# Nanobody variants against the molybdopterin synthase sulfur carrier subunit

The target was the molybdopterin synthase sulfur carrier subunit from Alphaproteobacteria.

Target sequence: MKLVYFASVREAIGLSSEEFDVPQDACTVGDLVVRISARSEDHARALHDLPRLRFALDQNMATADTPLLGAQELAIFPPVTGG

Starting nanobody binder, numbered sequentially rather than by an antibody scheme: QLQLQESGPGLVKPSETLSLTCTVSGGSVNDRYYENGWIRQPPGKGLEWIGHIYFLGFTDDNPSLENRVTISVDTSKNQFSLKLSSVTAADTAVYYCARIEFDVDSPDGDISDYRGQGTLVTVSS

Predicted starting complex, target first:
């Protein structure tokens, strides 16, 4: 799956995008984000406030509860009040 | 070669709304992987971000501006805009529009960073 990082998420991770192998047992966007956050300390800091992050899945607005359903792309945005 | 140009009034009265437009040339305002935004520099101070608009219409605003910020896109004119409501003298600054484009096909996730020349907006009676 292609991961795309925006604004302060991009700056904290140091990448605008990367490929990530979706674990077979990751069912929702939130499940996937937990696995992404384990990739490094930078990922963990950028993604630690999961409930306040915003998402788009295959260019459609999504939440942490949204099923992945074989999607190819996840965009991750910082919380509404932060840059 | 993508270029950004700010336009709008240089003088705004207190309590009114500051309105600026950024015209994008050499590219599309509504490309899939972008951040369009506004920054400002008050006299004698550093740069302060105002807010961003992303694809799908997601926005972020600087919380220090207390919900006075509206950022929008007009794809028919290839423009994005700033409205800052209820201005005071503290909102006097040079305002810049900015854009970051993502190369998601790049192995390193490269970005291109663009900024306009800036426009001075003075808030005065």
């Amino acid at each position: 799956m292609k991961l795309v990082y925006f604004a302060s998420v991009r700056e904290a991770i140091g990448l605008s995008s990367e490929e990530f192998d979706v674990p077979q047992d990751a069912c929702t966007v939130g499940d996937l984000v937990v696995r992404i956050s384990a990739r490094s300390e930078d990922h963990a800091r950028a993604l630690h406030d999961l409930p306040r992050l915003r998402f788009a899945l295959d260019q459609n607005m999504a939440t942490a509860d949204t099923p992945l359903l074989g999607a190819q792309e996840l965009a991750i945005f910082p919380p509404v009040t932060g840059g | 070669q993508l270029q950004l140009q700010e336009s709008g009034p240089g003088l705004v009265k207190p309590s009114e709304t500051l309105s600026l437009t950024c015209t994008v040339s050499g590219g599309s305002v509504n490309d899939r992987y972008y951040e369009n935004g506004w920054i400002r520099q008050p006299p004698g101070k550093g740069l302060e971000w105002i807010g961003h608009i992303y694809f799908l219409g997601f926005t972020d605003d600087n919380p220090s501006l207390e919900n006075r910020v509206t950022i929008s896109v007009d794809t028919s004119k290839n423009q994005f805009s700033l409205k800052l409501s209820s201005v005071t003298a503290a909102d006097t600054a040079v305002y810049y529009c900015a854009r970051i484009e993502f190369d998601v096909d790049s192995p390193d996730g490269d970005i291109s960073d663009y900024r306009g020349q800036g426009t001075l907006v003075t808030v005065s009676s």

All structures and binding effects here were computed, not measured, and may be mistaken.

## CDR3 and the target's Arg10

Trial 1, Phe102Tyr in the binder's CDR3, left predicted binding essentially unchanged. The phenylalanine had rested against target Val4, Phe6, Arg10 and Ser16. Tyrosine, which adds a hydroxyl to the ring, lost Val4 but formed hydrogen bonds to target Arg10 and the backbone of Ala7. The polar gains may have only offset the lost packing and the cost of taking a hydroxyl out of water. The starting design remained the running best.

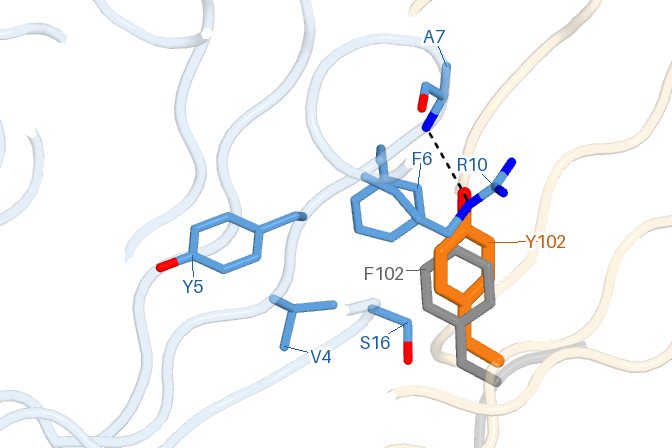
Phe102Tyr, with the old side chain in gray, the new one in orange, and target residues including Val4, Phe6, Ala7 and Arg10 in blue. Each close-up shows one of several predicted models, with close polar atoms joined by dashes; some don't hold up in repeat predictions, and the text doesn't count them.

## CDR2, CDR1 and the surface around the target's Phe6 and Phe77

In trial 2, Tyr54His+Phe55Trp greatly reduced predicted binding. Both original CDR2 rings had lain against target Phe6 and Phe77, with binder Tyr54 also reaching Ala7 and binder Phe55 reaching Ala56, Gln59 and Ala75. The variant could not be placed reliably on the target. A more polar histidine or a bulkier tryptophan might suit this largely hydrophobic patch poorly, but their effects could not be separated.

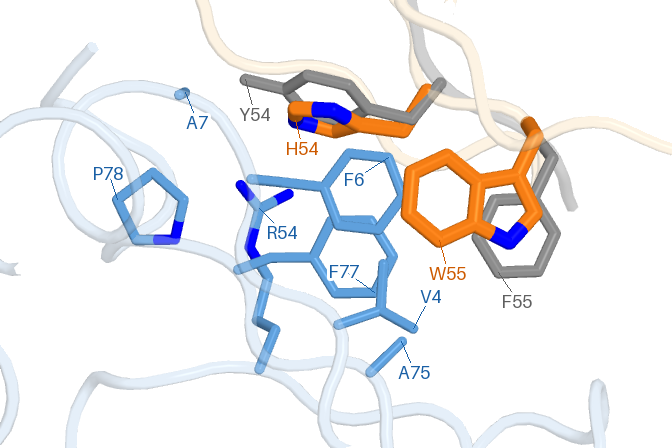
Tyr54His+Phe55Trp, laid onto the earlier design's pose, near target Phe6, Ala7, Ala75 and Phe77.

Phe58Gly, in trial 3, reduced predicted binding. The binder's ring had covered the target's Phe55, Met61 and Phe77, and no dependable pose emerged without it. Glycine leaves no side chain to bury against those nonpolar groups and may also have loosened CDR2.

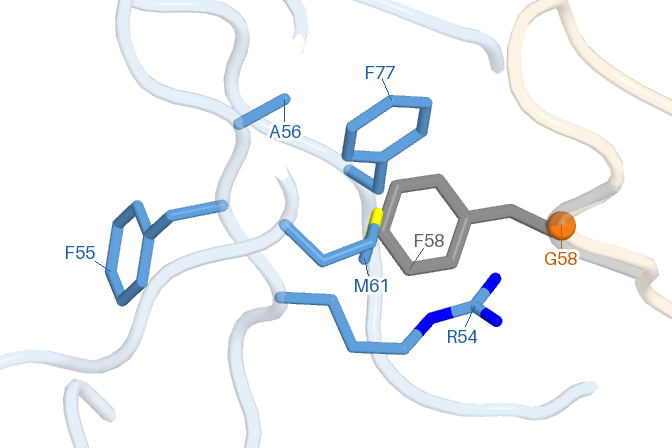
Phe58Gly beside target Phe55, Met61 and Phe77.

Trial 4 tested Tyr54Gln+Leu56His, and predicted binding was sharply reduced. Binder Tyr54 had sat on the aromatic patch, and Leu56 against target Gln59 and Asn60. The new contacts were uncertain. Exchanging a ring and an aliphatic group for polar side chains plausibly weakened the packing, though either mutation could have dominated.

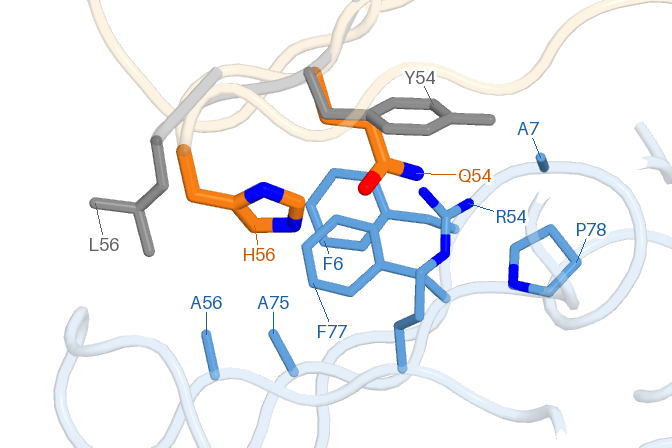
Tyr54Gln+Leu56His, superimposed on the earlier design's pose, with target Phe6, Ala7, Ala56 and Phe77.

With Arg32His+Phe55Leu in trial 5, predicted binding was about the same. In CDR1, His32 gave up arginine's salt bridge to target Glu73, but stayed against target Gln59 and hydrogen-bonded to it. Binder Leu55 kept only target Phe6 and Phe77, while CDR3 gained backbone hydrogen bonding to target Ser16. A smaller hydrophobic residue may have sufficed at position 55, or gains may have masked losses. Neither mutation was kept.

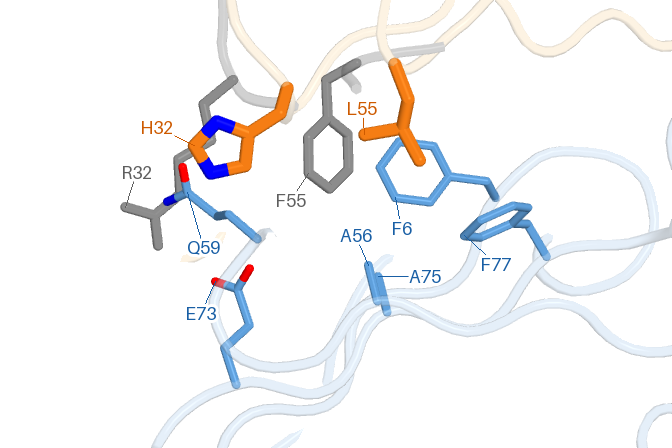
Arg32His+Phe55Leu among target Phe6, Gln59, Glu73 and Phe77.

Trial 6 introduced Leu56Phe, which reduced predicted binding. Leucine had fitted against target Gln59 and Asn60, whereas the variant had no trustworthy placement. Since both side chains are hydrophobic, the larger, flat ring may have been an awkward shape for this target loop.

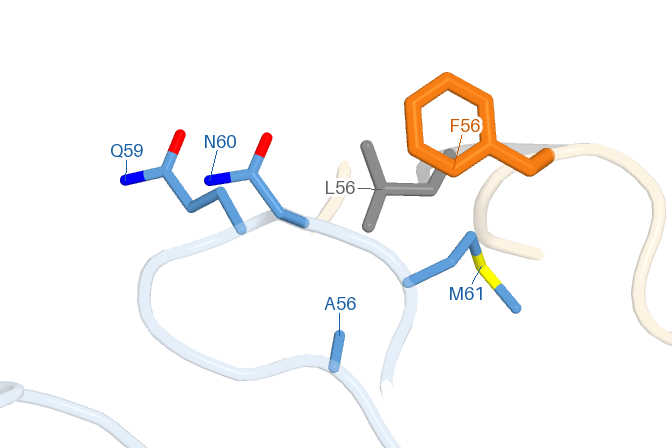
Leu56Phe next to target Gln59, Asn60 and Met61.

Tyr33Pro+Asp108Glu reduced predicted binding in trial 7. Binder Tyr33 had contacted target Val4 and hydrogen-bonded to Glu73, while Asp108 in CDR3 only grazed target Leu15. Proline restricts the backbone and could have distorted CDR1, but with paired mutations and an uncertain pose, the cause stayed open.

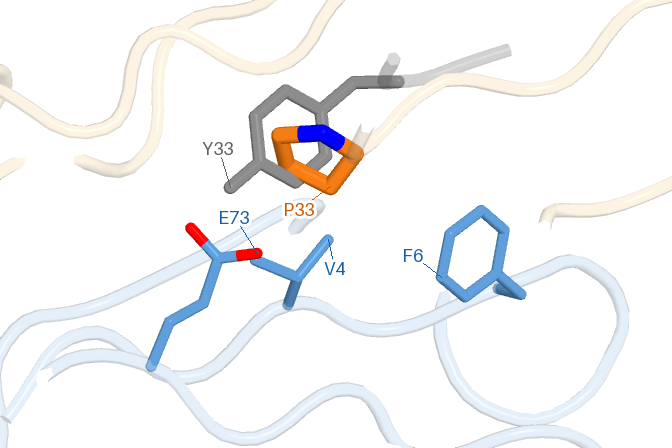
Tyr33Pro with target Val4, Phe6 and Glu73.

For Asp60Val, in trial 8, predicted binding was reduced. This CDR2 aspartate had made only glancing contact with target Ala7, Arg54, Pro78 and Pro79, and the variant's position was unresolved. Those contacts did not explain the loss.

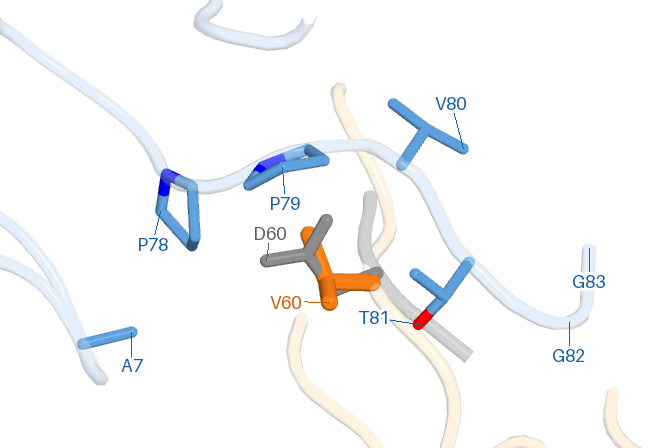
Asp60Val near target Ala7 and the stretch from Pro78 to Gly83.

Trial 9, Tyr33Asp, left predicted binding roughly unchanged. The binder lost tyrosine's contacts with target Val4 and Glu73, and aspartate found no stable partner. Those interactions therefore seemed dispensable in this background, however useful they looked in the structure. The starting design was still the running best.

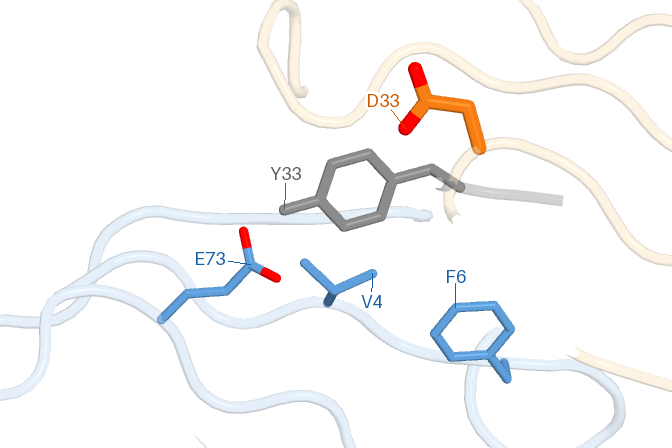
Tyr33Asp opposite target Val4, Phe6 and Glu73.

## CDR2 and the target's C-terminal tail

In trial 10, Tyr54Phe+Thr59Trp greatly improved predicted binding. Binder Phe54 retained target Phe6, Ala7 and Phe77 and added Val80. Binder Thr59 had made a backbone hydrogen bond to target Arg54; Trp59 instead lay along target Thr81 and Gly82, pairing with them through backbone-to-backbone hydrogen bonds. Nearby, binder Phe58 left the target's Phe55 and gained Val80 and Gly83, and binder His52 met target Ala7.

The pair appeared to draw the target's tail into the interface. Removing a hydroxyl may have suited the nonpolar valine, while a broad indole can lie close to the backbone exposed at a glycine. Neither mutation was tested alone, and both were carried into the new running best.

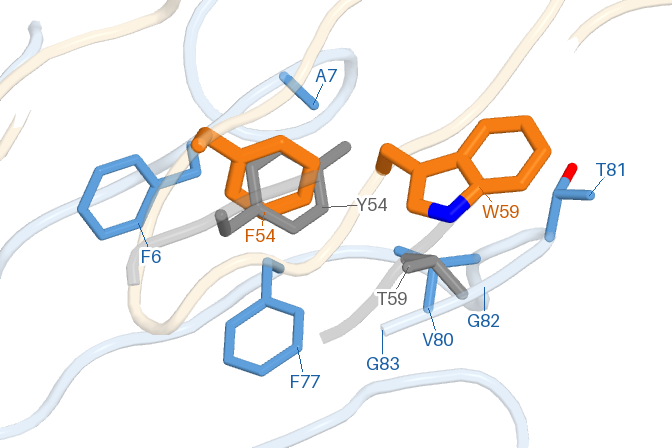
Tyr54Phe+Thr59Trp with target Phe6, Phe77, Val80, Thr81 and Gly82.

## CDR1 and the target's Gln59 and Glu73

Trial 11 made Arg32Tyr+Tyr33Arg, and predicted binding was strongly reduced. In the running best, binder Arg32 leaned on target Gln59, and Tyr33 on target Val4 and Glu73. An arginine near that glutamate might have promised a salt bridge, but no reliable pose supported one.

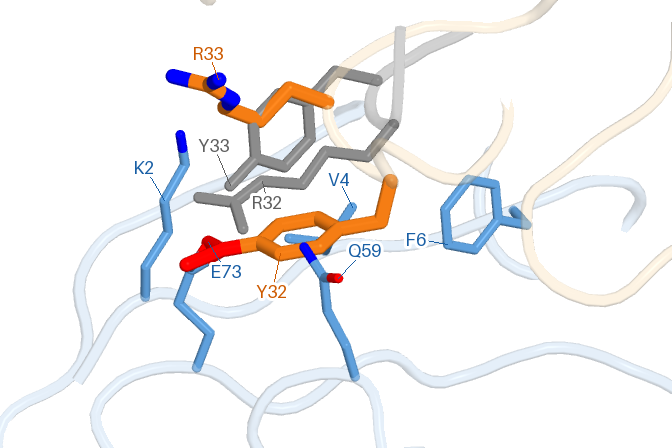
Arg32Tyr+Tyr33Arg near target Lys2, Val4, Gln59 and Glu73.

Arg32Tyr alone, in trial 12, reduced predicted binding. Tyrosine still touched target Gln59, so the local contacts offered little explanation, although binder His52 lost target Ala7. The drop was smaller than in trial 11, suggesting that Tyr33Arg had added harm of its own. Neither variant was retained.

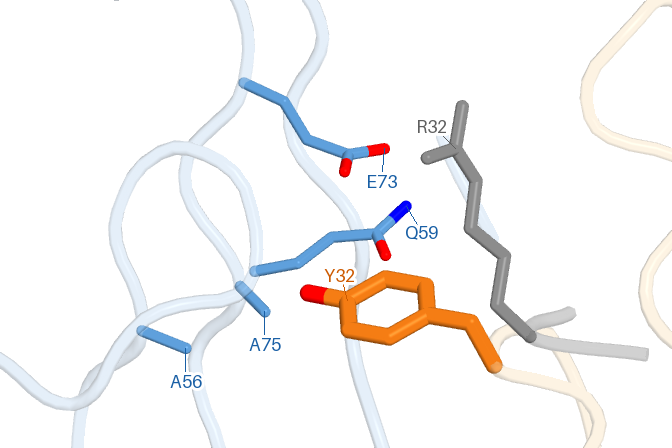
Arg32Tyr beside target Ala56, Gln59, Glu73 and Ala75.

## The target's tail and Ser16

In trial 13, Trp59Tyr+Gly109Val reduced predicted binding. Binder Tyr59 preserved the packing and backbone pairing with target Thr81 and Gly82. In CDR3, Val109 lost the backbone hydrogen bonds that glycine had made to target Ser16, although binder Asp110 picked up bonds to that serine. Glycine may have allowed a backbone shape that valine resists, but tyrosine's smaller ring could also have contributed. The running best stood.

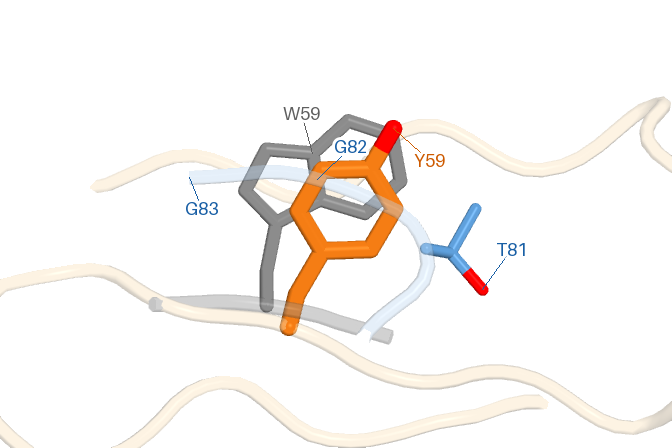
Trp59Tyr alongside target Thr81, Gly82 and Gly83.

## CDR1 and CDR3 at the margins of the interface

Trial 14, Tyr34Leu+Asp108Ser, improved predicted binding. Before and after, binder position 34 only brushed target Phe6, and position 108 only brushed target Leu15, so direct contacts did not account for the gain. Less bulk in CDR1 or less charge in CDR3 might have helped the loops settle. Both mutations joined the running best.

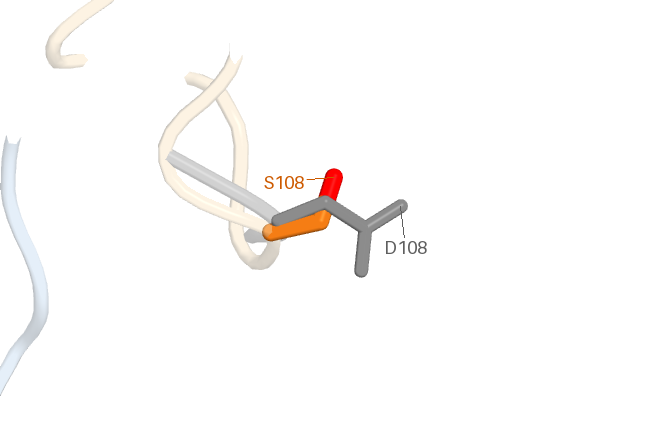
Asp108Ser, with no target residue close enough to be drawn.

With Tyr33Asn+Val104Ala in trial 15, predicted binding was greatly reduced. Binder Tyr33 had engaged target Val4 and Glu73, while Val104 lightly touched target Lys2 and Ser17. The variant's pose was uncertain. The earlier tolerance of Tyr33Asp cast some suspicion on Val104Ala, but that had been a different substitution in a different background.

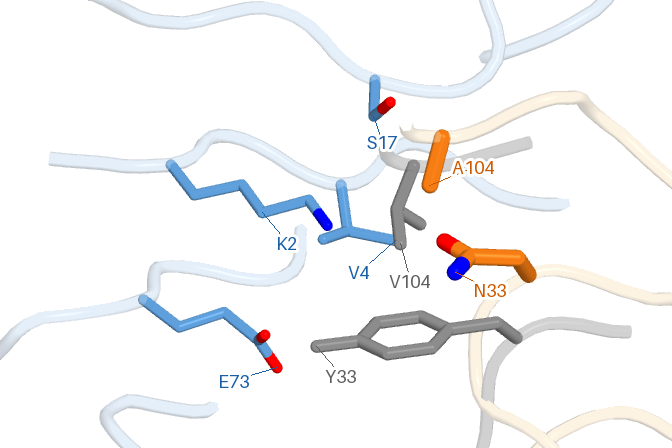
Tyr33Asn+Val104Ala with target Lys2, Val4, Ser17 and Glu73.

Val104Glu, in trial 16, also reduced predicted binding by a large margin, leaving the running best in place. The binder's glutamate skimmed target Lys2 without forming a salt bridge and no longer reached Ser17. Such faint contacts did not explain so large an effect. Valine's branched, nonpolar side chain may have supported the shape of CDR3, which would fit the alanine result too.

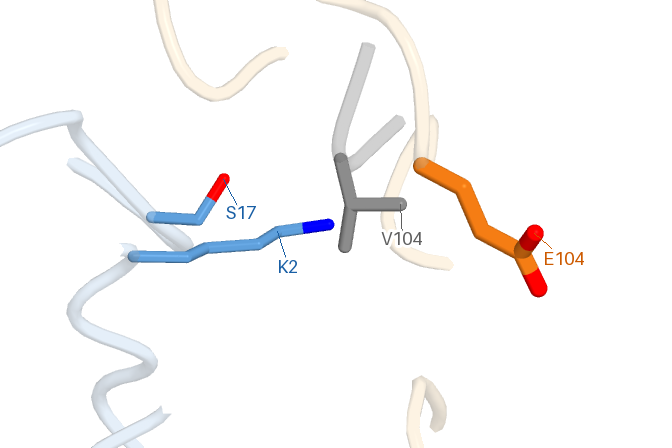
Val104Glu near target Lys2 and Ser17.

Trial 17 tested Leu34Ala, and predicted binding was improved. Like leucine, the binder's alanine made only marginal contact with target Phe6, while binder Leu56 regained its contact with target Gln59. A smaller side chain may have let neighboring loops seat more comfortably, consistent with the earlier step from tyrosine to leucine. The mutation was kept.

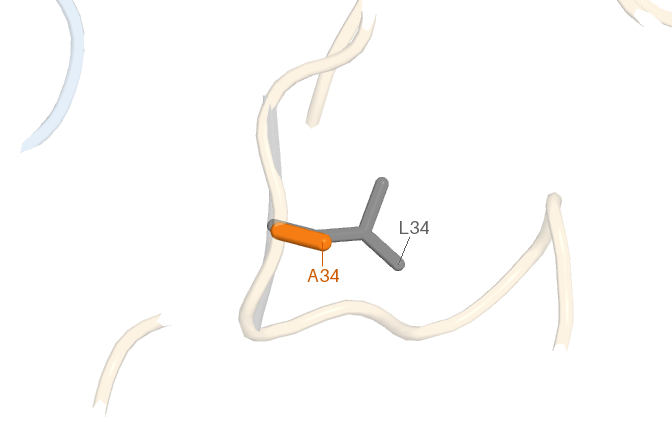
Leu34Ala, with no target residue near enough to appear.

## The whole interface

The best design overall carried Tyr34Ala+Tyr54Phe+Thr59Trp+Asp108Ser, and its predicted binding was greatly improved over the start, with a confidently modelled interface.

Final sequence: QLQLQESGPGLVKPSETLSLTCTVSGGSVNDRYAENGWIRQPPGKGLEWIGHIFFLGFWDDNPSLENRVTISVDTSKNQFSLKLSSVTAADTAVYYCARIEFDVDSPSGDISDYRGQGTLVTVSS

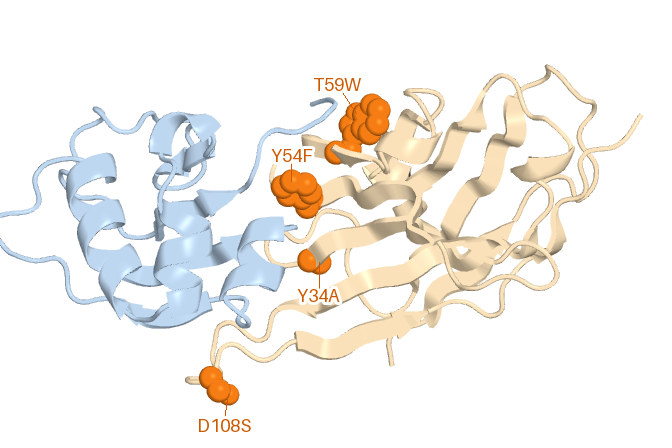
The final complex, with the target in pale blue, the binder in pale orange, and side chains that differ from the start as orange spheres.

The predictions favored a hydrophobic CDR2 spread over target Phe6, Phe77 and Val80, with phenylalanine at binder positions 54 and 58. Position 55 held phenylalanine, though leucine was tolerated alongside Arg32His, and Leu56 bordered target Gln59. Binder Trp59, favored together with Phe54, lay against the target's tail and paired with its backbone.

Around this center, the preferred design kept binder Arg32 and Glu35 in salt bridges with target Glu73 and Arg10 respectively, although Glu35 was never varied. It also kept an aromatic ring at binder position 102, valine at 104, and glycine at 109 beside target Ser16. At the margins, the predictions favored alanine at binder position 34, while Ser108 was supported only as part of a pair.

They argued against removing the binder's ring at 58, or placing phenylalanine at 56, tyrosine at 32, valine at 60 or glutamate at 104. Combinations with histidine or glutamine at 54 also fared poorly in predicted binding, as did those with proline, arginine or asparagine at 33, even though aspartate alone was tolerated there.